The target is an MpsC domain-containing protein of the Na+-translocating membrane potential-generating system, from Paenibacillaceae. The site spans its N-terminal tail, the adjoining helix, and nearby strands and loops.

Target sequence: MMIAKGNEMTELKKLLSRFYNEVNKEIYGFGVNQLKISIEDNIIHFLVKHQRIVALKALELRHASTKLAVDHALHSEFKLRFLEKVEAETDLKVVSILRDYDPSTEWASTLAILE

Starting nanobody: QVQLVESGGGLVQPGGSLRLSCAASGSIRVLSAMGWYRQAPGKQRELVAHITTFGYTEYADSVKGRFTISRDNAKNTVYLQMNSLKPEDTAVYYCNEERIGLRPLVSGSRSSDTSWGQGTQVTVSS

In silico complex, binder last:
Amino acid sequence: MMIAKGNEMTELKKLLSRFYNEVNKEIYGFGVNQLKISIEDNIIHFLVKHQRIVALKALELRHASTKLAVDHALHSEFKLRFLEKVEAETDLKVVSILRDYDPSTEWASTLAILE
Amino acid sequence: QVQLVESGGGLVQPGGSLRLSCAASGSIRVLSAMGWYRQAPGKQRELVAHITTFGYTEYADSVKGRFTISRDNAKNTVYLQMNSLKPEDTAVYYCNEERIGLRPLVSGSRSSDTSWGQGTQVTVSS
């Protein structure tokens, strides 16, 4: 087994950036901004900024519980689709995806733990 | 599992050229390298050239400038263009596919990390 060099790491990050953008467009309607990908051992961390769905902003005051449920469902759907895309298009095996999104600042953190 | 089929070997005079092909079928790793090793009688198998899925190449010093490895991702096929062949290039040439990992495995390598073809003979003789 060979170990990835700087060139392979750079190309892997480009590939993962494309996957992240594609899934984000599918779910939130937009690509992402300021995406930074860090790889250390079996951990890949994605730090990114992306827009909220405009309709969810309209629900904040009078429909908060519905907005929270929709936010949770979109969050879960992102994790599932991203996992599926990585495993379908690479030989990486994902043990867990940990993710949080702060809609007030539009920052998201996604951490993929590999075997 | 990747299945590898080599072709293009044969007998050639010194200074001649050959082009080896290696077609891969089955599940191909995105983080992998395909390449060529050679083994002459009584010698250890040695790297000739490899190319990663992303197109980065490495060559043995003894073949730099004479051999060119290339990859056709649409056909999942790797080619070795061998020019200016010398008698010392005589060997069985093996295609392989080898996993690229992000970190060293604690328990060492696994047999599933590498797949080998059956080999093709290249003979450079007058």

Every structure and binding outcome here was computed, not measured. Each step made substitutions in the template, the best design so far. Initially, the binder's CDR1 loop touched target Thr90 and Asp91, CDR2 lay against the helix, and CDR3 ran along the tail.

## Step 1: Two phenylalanines

The model suggested that Tyr56Phe + Leu105Phe left affinity far lower. In CDR2, Tyr56 had hydrogen-bonded to target Glu11, which phenylalanine's side chain cannot do. In CDR3, Leu105 had rested on target Met1. The variant could not be placed reliably, leaving each substitution's share unclear.

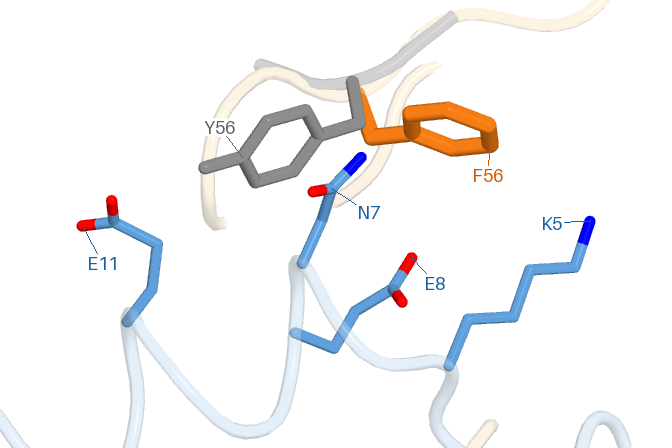
Tyr56Phe overlaid on the template's pose near target Asn7 and Glu11, with the old side chain gray, the new orange and target residues blue. Throughout, dashed lines are the polar contacts of just the one model drawn; some don't hold up in repeat predictions, and the text doesn't count them.

## Step 2: Along CDR3

Ile100Arg + Gly101Thr + Val106Thr looked like a better binder in the model and became the template. Arg100 kept isoleucine's contacts with target Met2 and Ala4, added Ile3, and formed a salt bridge with Glu8, perhaps outweighing repulsion from target Lys5. Thr101 preserved the backbone hydrogen bonds to target Met2 and Ala4 while touching Ile3. Thr106 had no steady partner.

Elsewhere, binder Leu31 reached target Ala4, while binder His50 and Glu98 lost contacts with the tail.

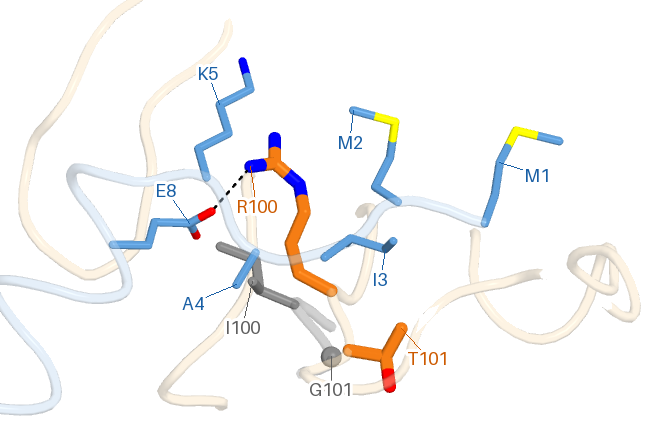
Ile100Arg + Gly101Thr beside target Met2, Ile3, Ala4 and Glu8.

## Step 3: Positions 31, 32 and 98

With Leu31Ile + Ser32Gly + Glu98Met, predicted binding was much worse. Leu31 had packed against target Ala4, whereas Ser32 and Glu98 only grazed the target. No dependable pose emerged. A β-branched residue beside a flexible glycine may have reshaped CDR1.

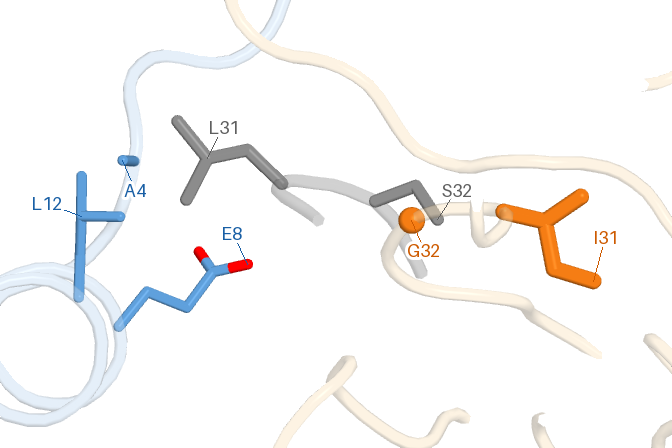
Leu31Ile + Ser32Gly overlaid on the template's pose near target Ala4 and Glu8.

## Step 4: The CDR2 rings and position 105

Phe54Tyr + Tyr56Leu + Leu105Asn sharply lowered predicted affinity. The two rings had covered target Asn7, Glu11 and Leu12, and Leu105 had met target Met1. Losing a ring and adding polar groups beside greasy partners could explain why no convincing complex formed.

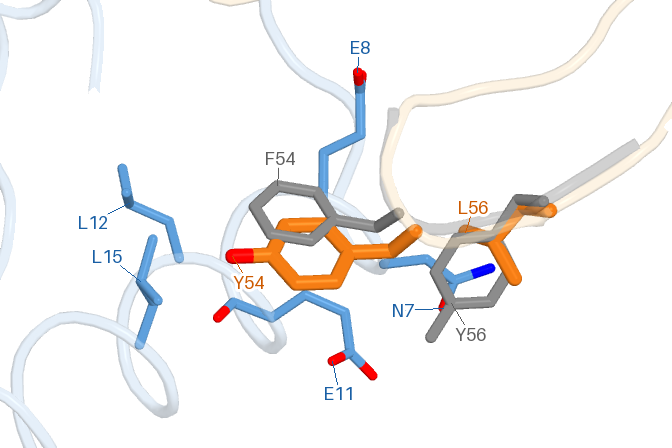
Phe54Tyr + Tyr56Leu overlaid on the template's pose near target Asn7, Glu11 and Leu12.

## Step 5: All three loops

For Leu31Tyr + Tyr56Glu + Arg99Gly, computed affinity was far below the template's. Its placement was uncertain, but Glu56 would put a negative charge near target Glu11, and Tyr31 might crowd target Ala4. Arg99 had only brushed the tail.

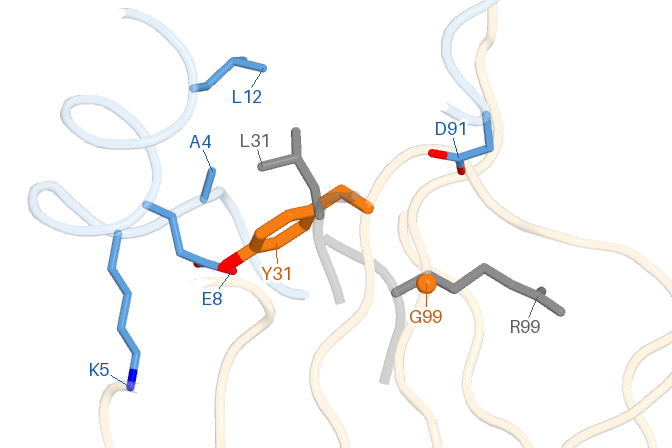
Leu31Tyr + Arg99Gly overlaid on the template's pose near target Ala4 and Asp91.

## Step 6: Three charged residues

Modelled with the target, Glu58Pro + Arg99Lys + Arg100Ser seemed a much weaker binder. It removed the side chains that formed salt bridges from binder Glu58 to target Lys5 and from binder Arg100 to target Glu8. Proline may also have distorted the backbone, and no reliable pose remained.

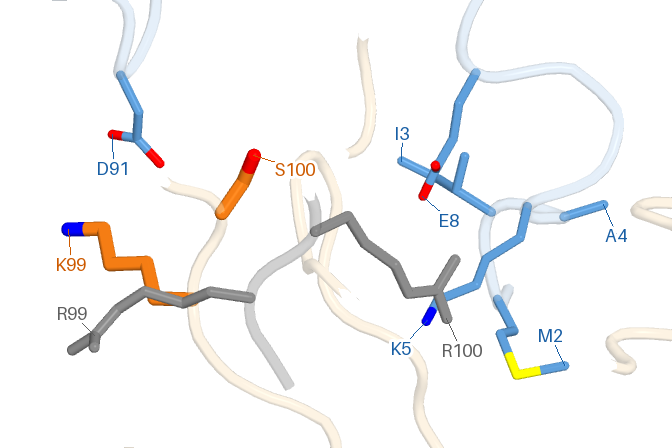
Arg99Lys + Arg100Ser with target Met2, Lys5, Glu8 and Asp91.

## Step 7: Positions 28, 52 and 101

The model put affinity far lower after Ile28Asn + Thr52His + Thr101Ala. Thr52 had sat against target Glu8, where histidine may be too bulky, and alanine would trim Thr101's contact with target Ile3. Ile28 had been peripheral. The new contacts were unresolved.

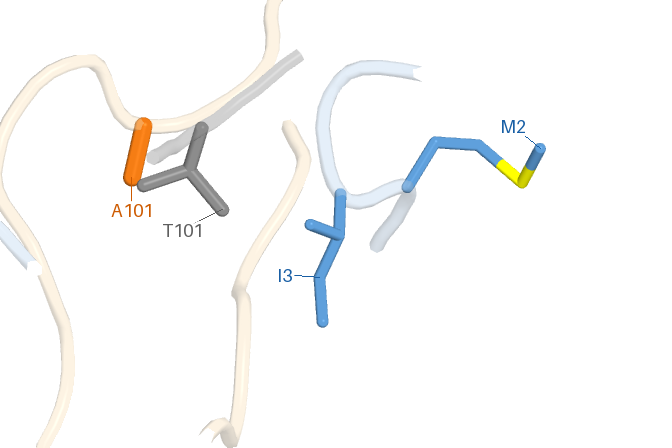
Thr101Ala overlaid on the template's pose near target Met2 and Ile3.

## Step 8: Two isoleucines and an aspartate

Arg100Ile + Leu102Ile + Ser109Asp looked like a far worse binder in the prediction. Ile100 could not pair with target Glu8, and Ile102 reshaped a side chain that had touched target Met9 and Ile39. Ser109 had no steady partner. The starting design had docked with Ile100, so that reversion alone may not explain this variant's uncertain pose.

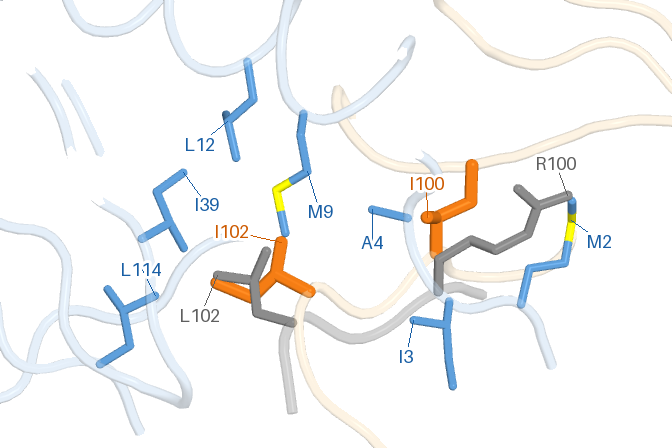
Arg100Ile + Leu102Ile with target Met2, Met9 and Ile39.

## Step 9: Positions 52, 103 and 113

With Thr52Ser + Arg103Leu + Asp113Glu, the nanobody was expected to bind much worse. Arg103 had lain against target Asp41 and Asn42, a polar patch probably ill suited to leucine. Ser52 offered less surface to target Glu8, while Asp113 had hardly touched the target. The model found no clear placement.

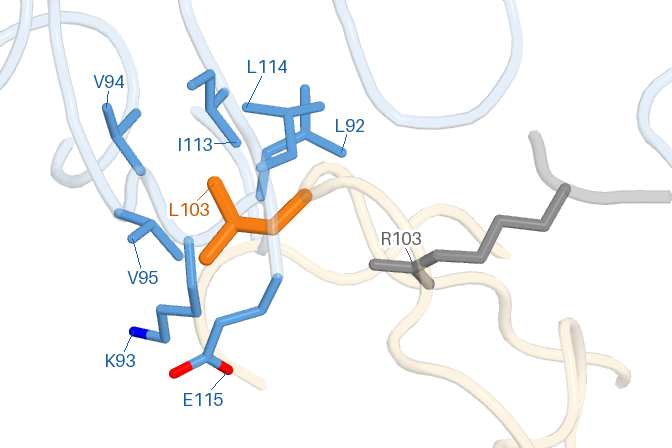
Arg103Leu overlaid on the template's pose, with target Leu92, Lys93, Leu114 and Glu115.

## Step 10: Positions 29 and 98

Arg29Thr + Glu98Trp cut predicted affinity steeply. Arg29 had leaned on target Asp91, and threonine lacks its reach and complementary charge. Glu98 had only skimmed target Met2, but tryptophan might crowd that spot. No trustworthy pose was available to distinguish these explanations.

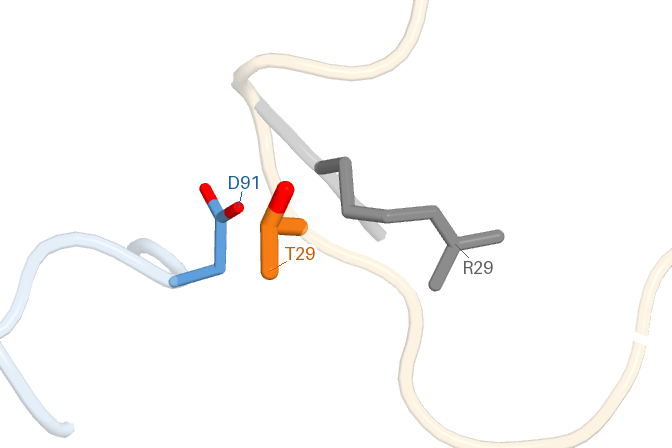
Arg29Thr overlaid on the template's pose near target Asp91.

## Step 11: Positions 30, 100 and 102

For Val30Gln + Arg100Leu + Leu102Tyr, computed affinity fell far below the template's. Val30 had nestled against target Thr90 and Leu92, where a longer, polar glutamine may fit poorly. Leu100 gave up the salt bridge, and Tyr102 would add bulk near target Met9 and Ile39. The resulting arrangement was uncertain.

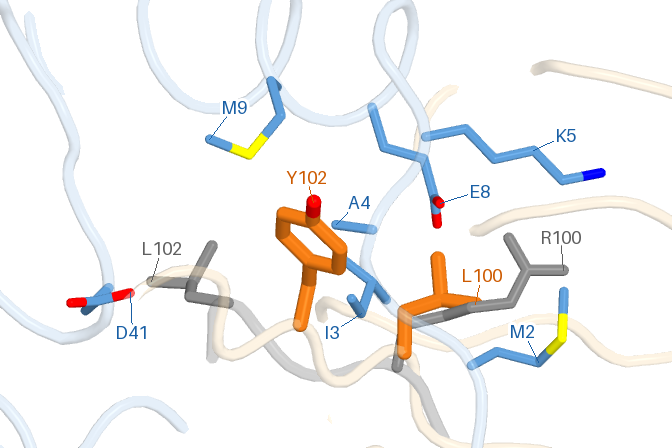
Arg100Leu + Leu102Tyr overlaid on the template's pose near target Glu8, Met9 and Asp41.

## Step 12: Large side chains

As modelled, Phe54Trp + Tyr56Arg + Thr101Tyr seemed a much weaker binder. Arg56 could in principle pair with target Glu11, but no credible complex supported that. Trp54 may have crowded the helix at target Glu11 and Leu12, and Tyr101 the tail at target Ile3.

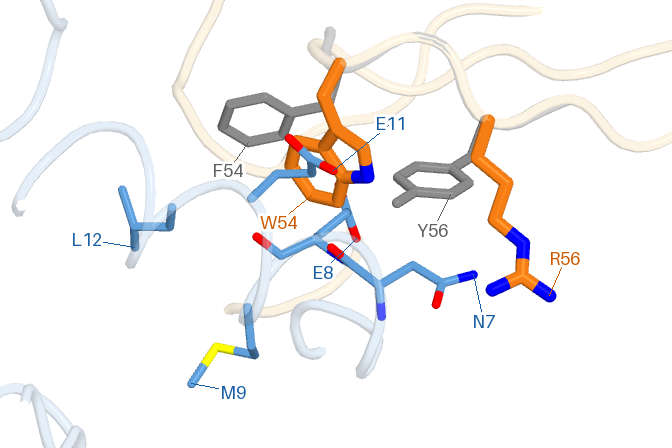
Phe54Trp + Tyr56Arg overlaid on the template's pose near target Asn7, Glu11 and Leu12.

## Step 13: Positions 56, 99 and 104

The model suggested that Tyr56Phe + Arg99Asn + Pro104Glu raised affinity, making this the template. Phe56 lost the hydrogen bond but still covered target Asn7 and Glu11, so the hydroxyl appeared dispensable here. Asn99 grazed target Asp91, and Glu104 had no steady partner.

The pose also shifted. Binder Phe54, Glu58 and Leu102 reached target Leu15, Met1 and Asn42, respectively. Meanwhile, Leu31 left target Ala4, Arg100 left target Met2, and Glu58 lost its salt bridge. Removing proline may have let CDR3 resettle, though the contacts alone do not explain the gain.

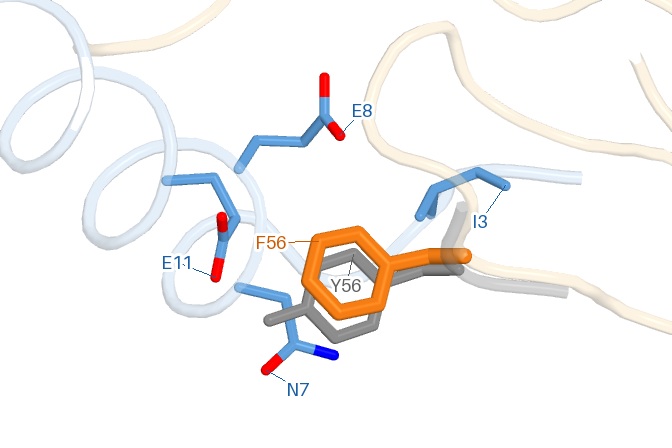
Tyr56Phe beside target Ile3, Asn7, Glu8 and Glu11.

## Step 14: Positions 105 and 111

Leu105Phe + Ser111Gly looked like a better binder in the model and was carried forward. In the shifted pose, Leu105 had touched target Lys5 and Met9. Phenylalanine kept both and added target Glu8 and Leu12, plausibly because its broad ring covered more helix. Gly111 made no steady contact but may have contributed through loop flexibility. Binder Glu58 let go of target Met1.

Both substitutions from step 1 were now present, suggesting that their value depended on the surrounding sequence and pose.

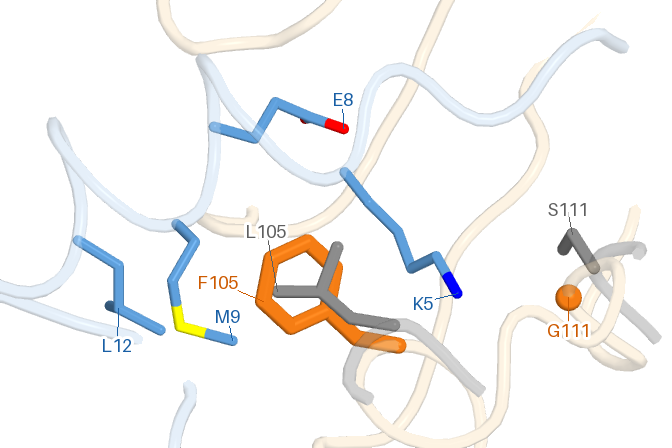
Leu105Phe + Ser111Gly with target Lys5, Glu8, Met9 and Leu12.

## Step 15: Aliphatic residues in CDR3

With Arg100Ile + Phe105Leu + Thr106Leu, predicted binding was far worse. The variant surrendered both the salt bridge to target Glu8 and the ring at position 105. Thr106 had by now settled against target Ile39, Glu40 and Asp41, hydrogen-bonding to the Asp41 backbone, which leucine's side chain cannot do. Any of these losses might explain the lack of a clear pose.

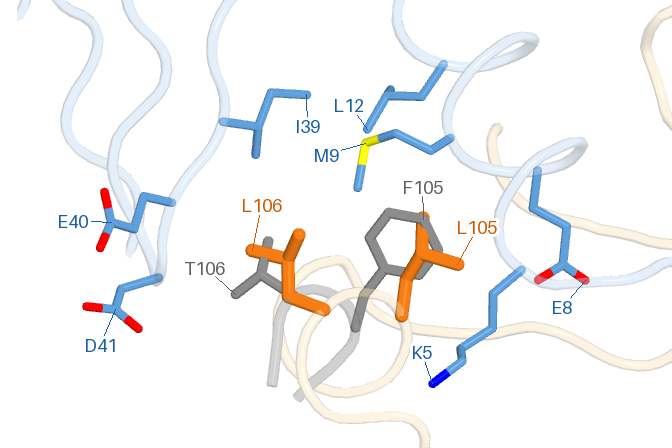
Phe105Leu + Thr106Leu with target Met9, Leu12, Ile39 and Asp41.

## Step 16: Positions 99, 100 and 102

Asn99Leu + Arg100Leu + Leu102Ile greatly reduced predicted affinity. Asn99 had been marginal, but Leu100 again removed the charge facing target Glu8. Leu102 had fitted among target Ile39, Asn42, Ile44 and Leu114, a largely hydrophobic patch that may disfavor isoleucine's branching. The variant's own contacts could not be established.

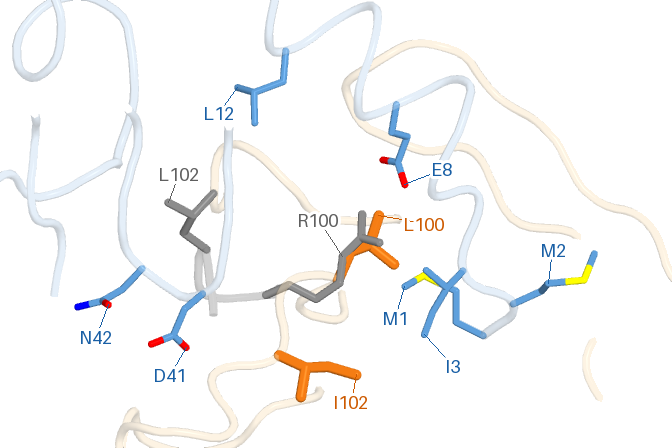
Arg100Leu + Leu102Ile overlaid on the template's pose near target Met1, Glu8 and Asn42.

## What this target wants

The best design came from step 14 and was predicted to bind far better than the start, with a confidently modelled interface. It carried Tyr56Phe + Arg99Asn + Ile100Arg + Gly101Thr + Pro104Glu + Leu105Phe + Val106Thr + Ser111Gly.

Final sequence: QVQLVESGGGLVQPGGSLRLSCAASGSIRVLSAMGWYRQAPGKQRELVAHITTFGFTEYADSVKGRFTISRDNAKNTVYLQMNSLKPEDTAVYYCNEENRTLREFTSGSRGSDTSWGQGTQVTVSS

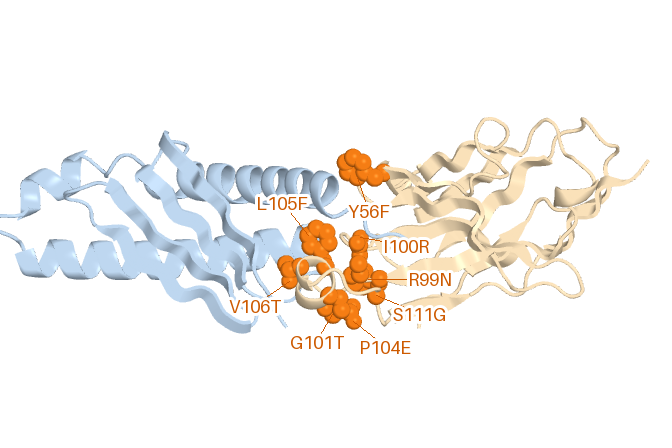
The final complex, with the target pale blue, the binder pale orange and substituted side chains as orange spheres.

Along the target's helix, the predictions favor aromatic rings at binder positions 54, 56 and 105, a compact Thr52, and Arg100 paired with target Glu8. On the neighboring strands and loops, they favor Leu102 in the hydrophobic patch, polar Arg103 and Thr106 around target Asp41, and Arg29 and Val30 near target Asp91.

They argue against removing the charge at binder position 100, losing the ring at 56, or reshaping Leu102. Every such variant fared far worse, although each carried other substitutions, and Leu102 only ever changed alongside Arg100. These preferences are therefore best read as a combination suited to one modelled pose.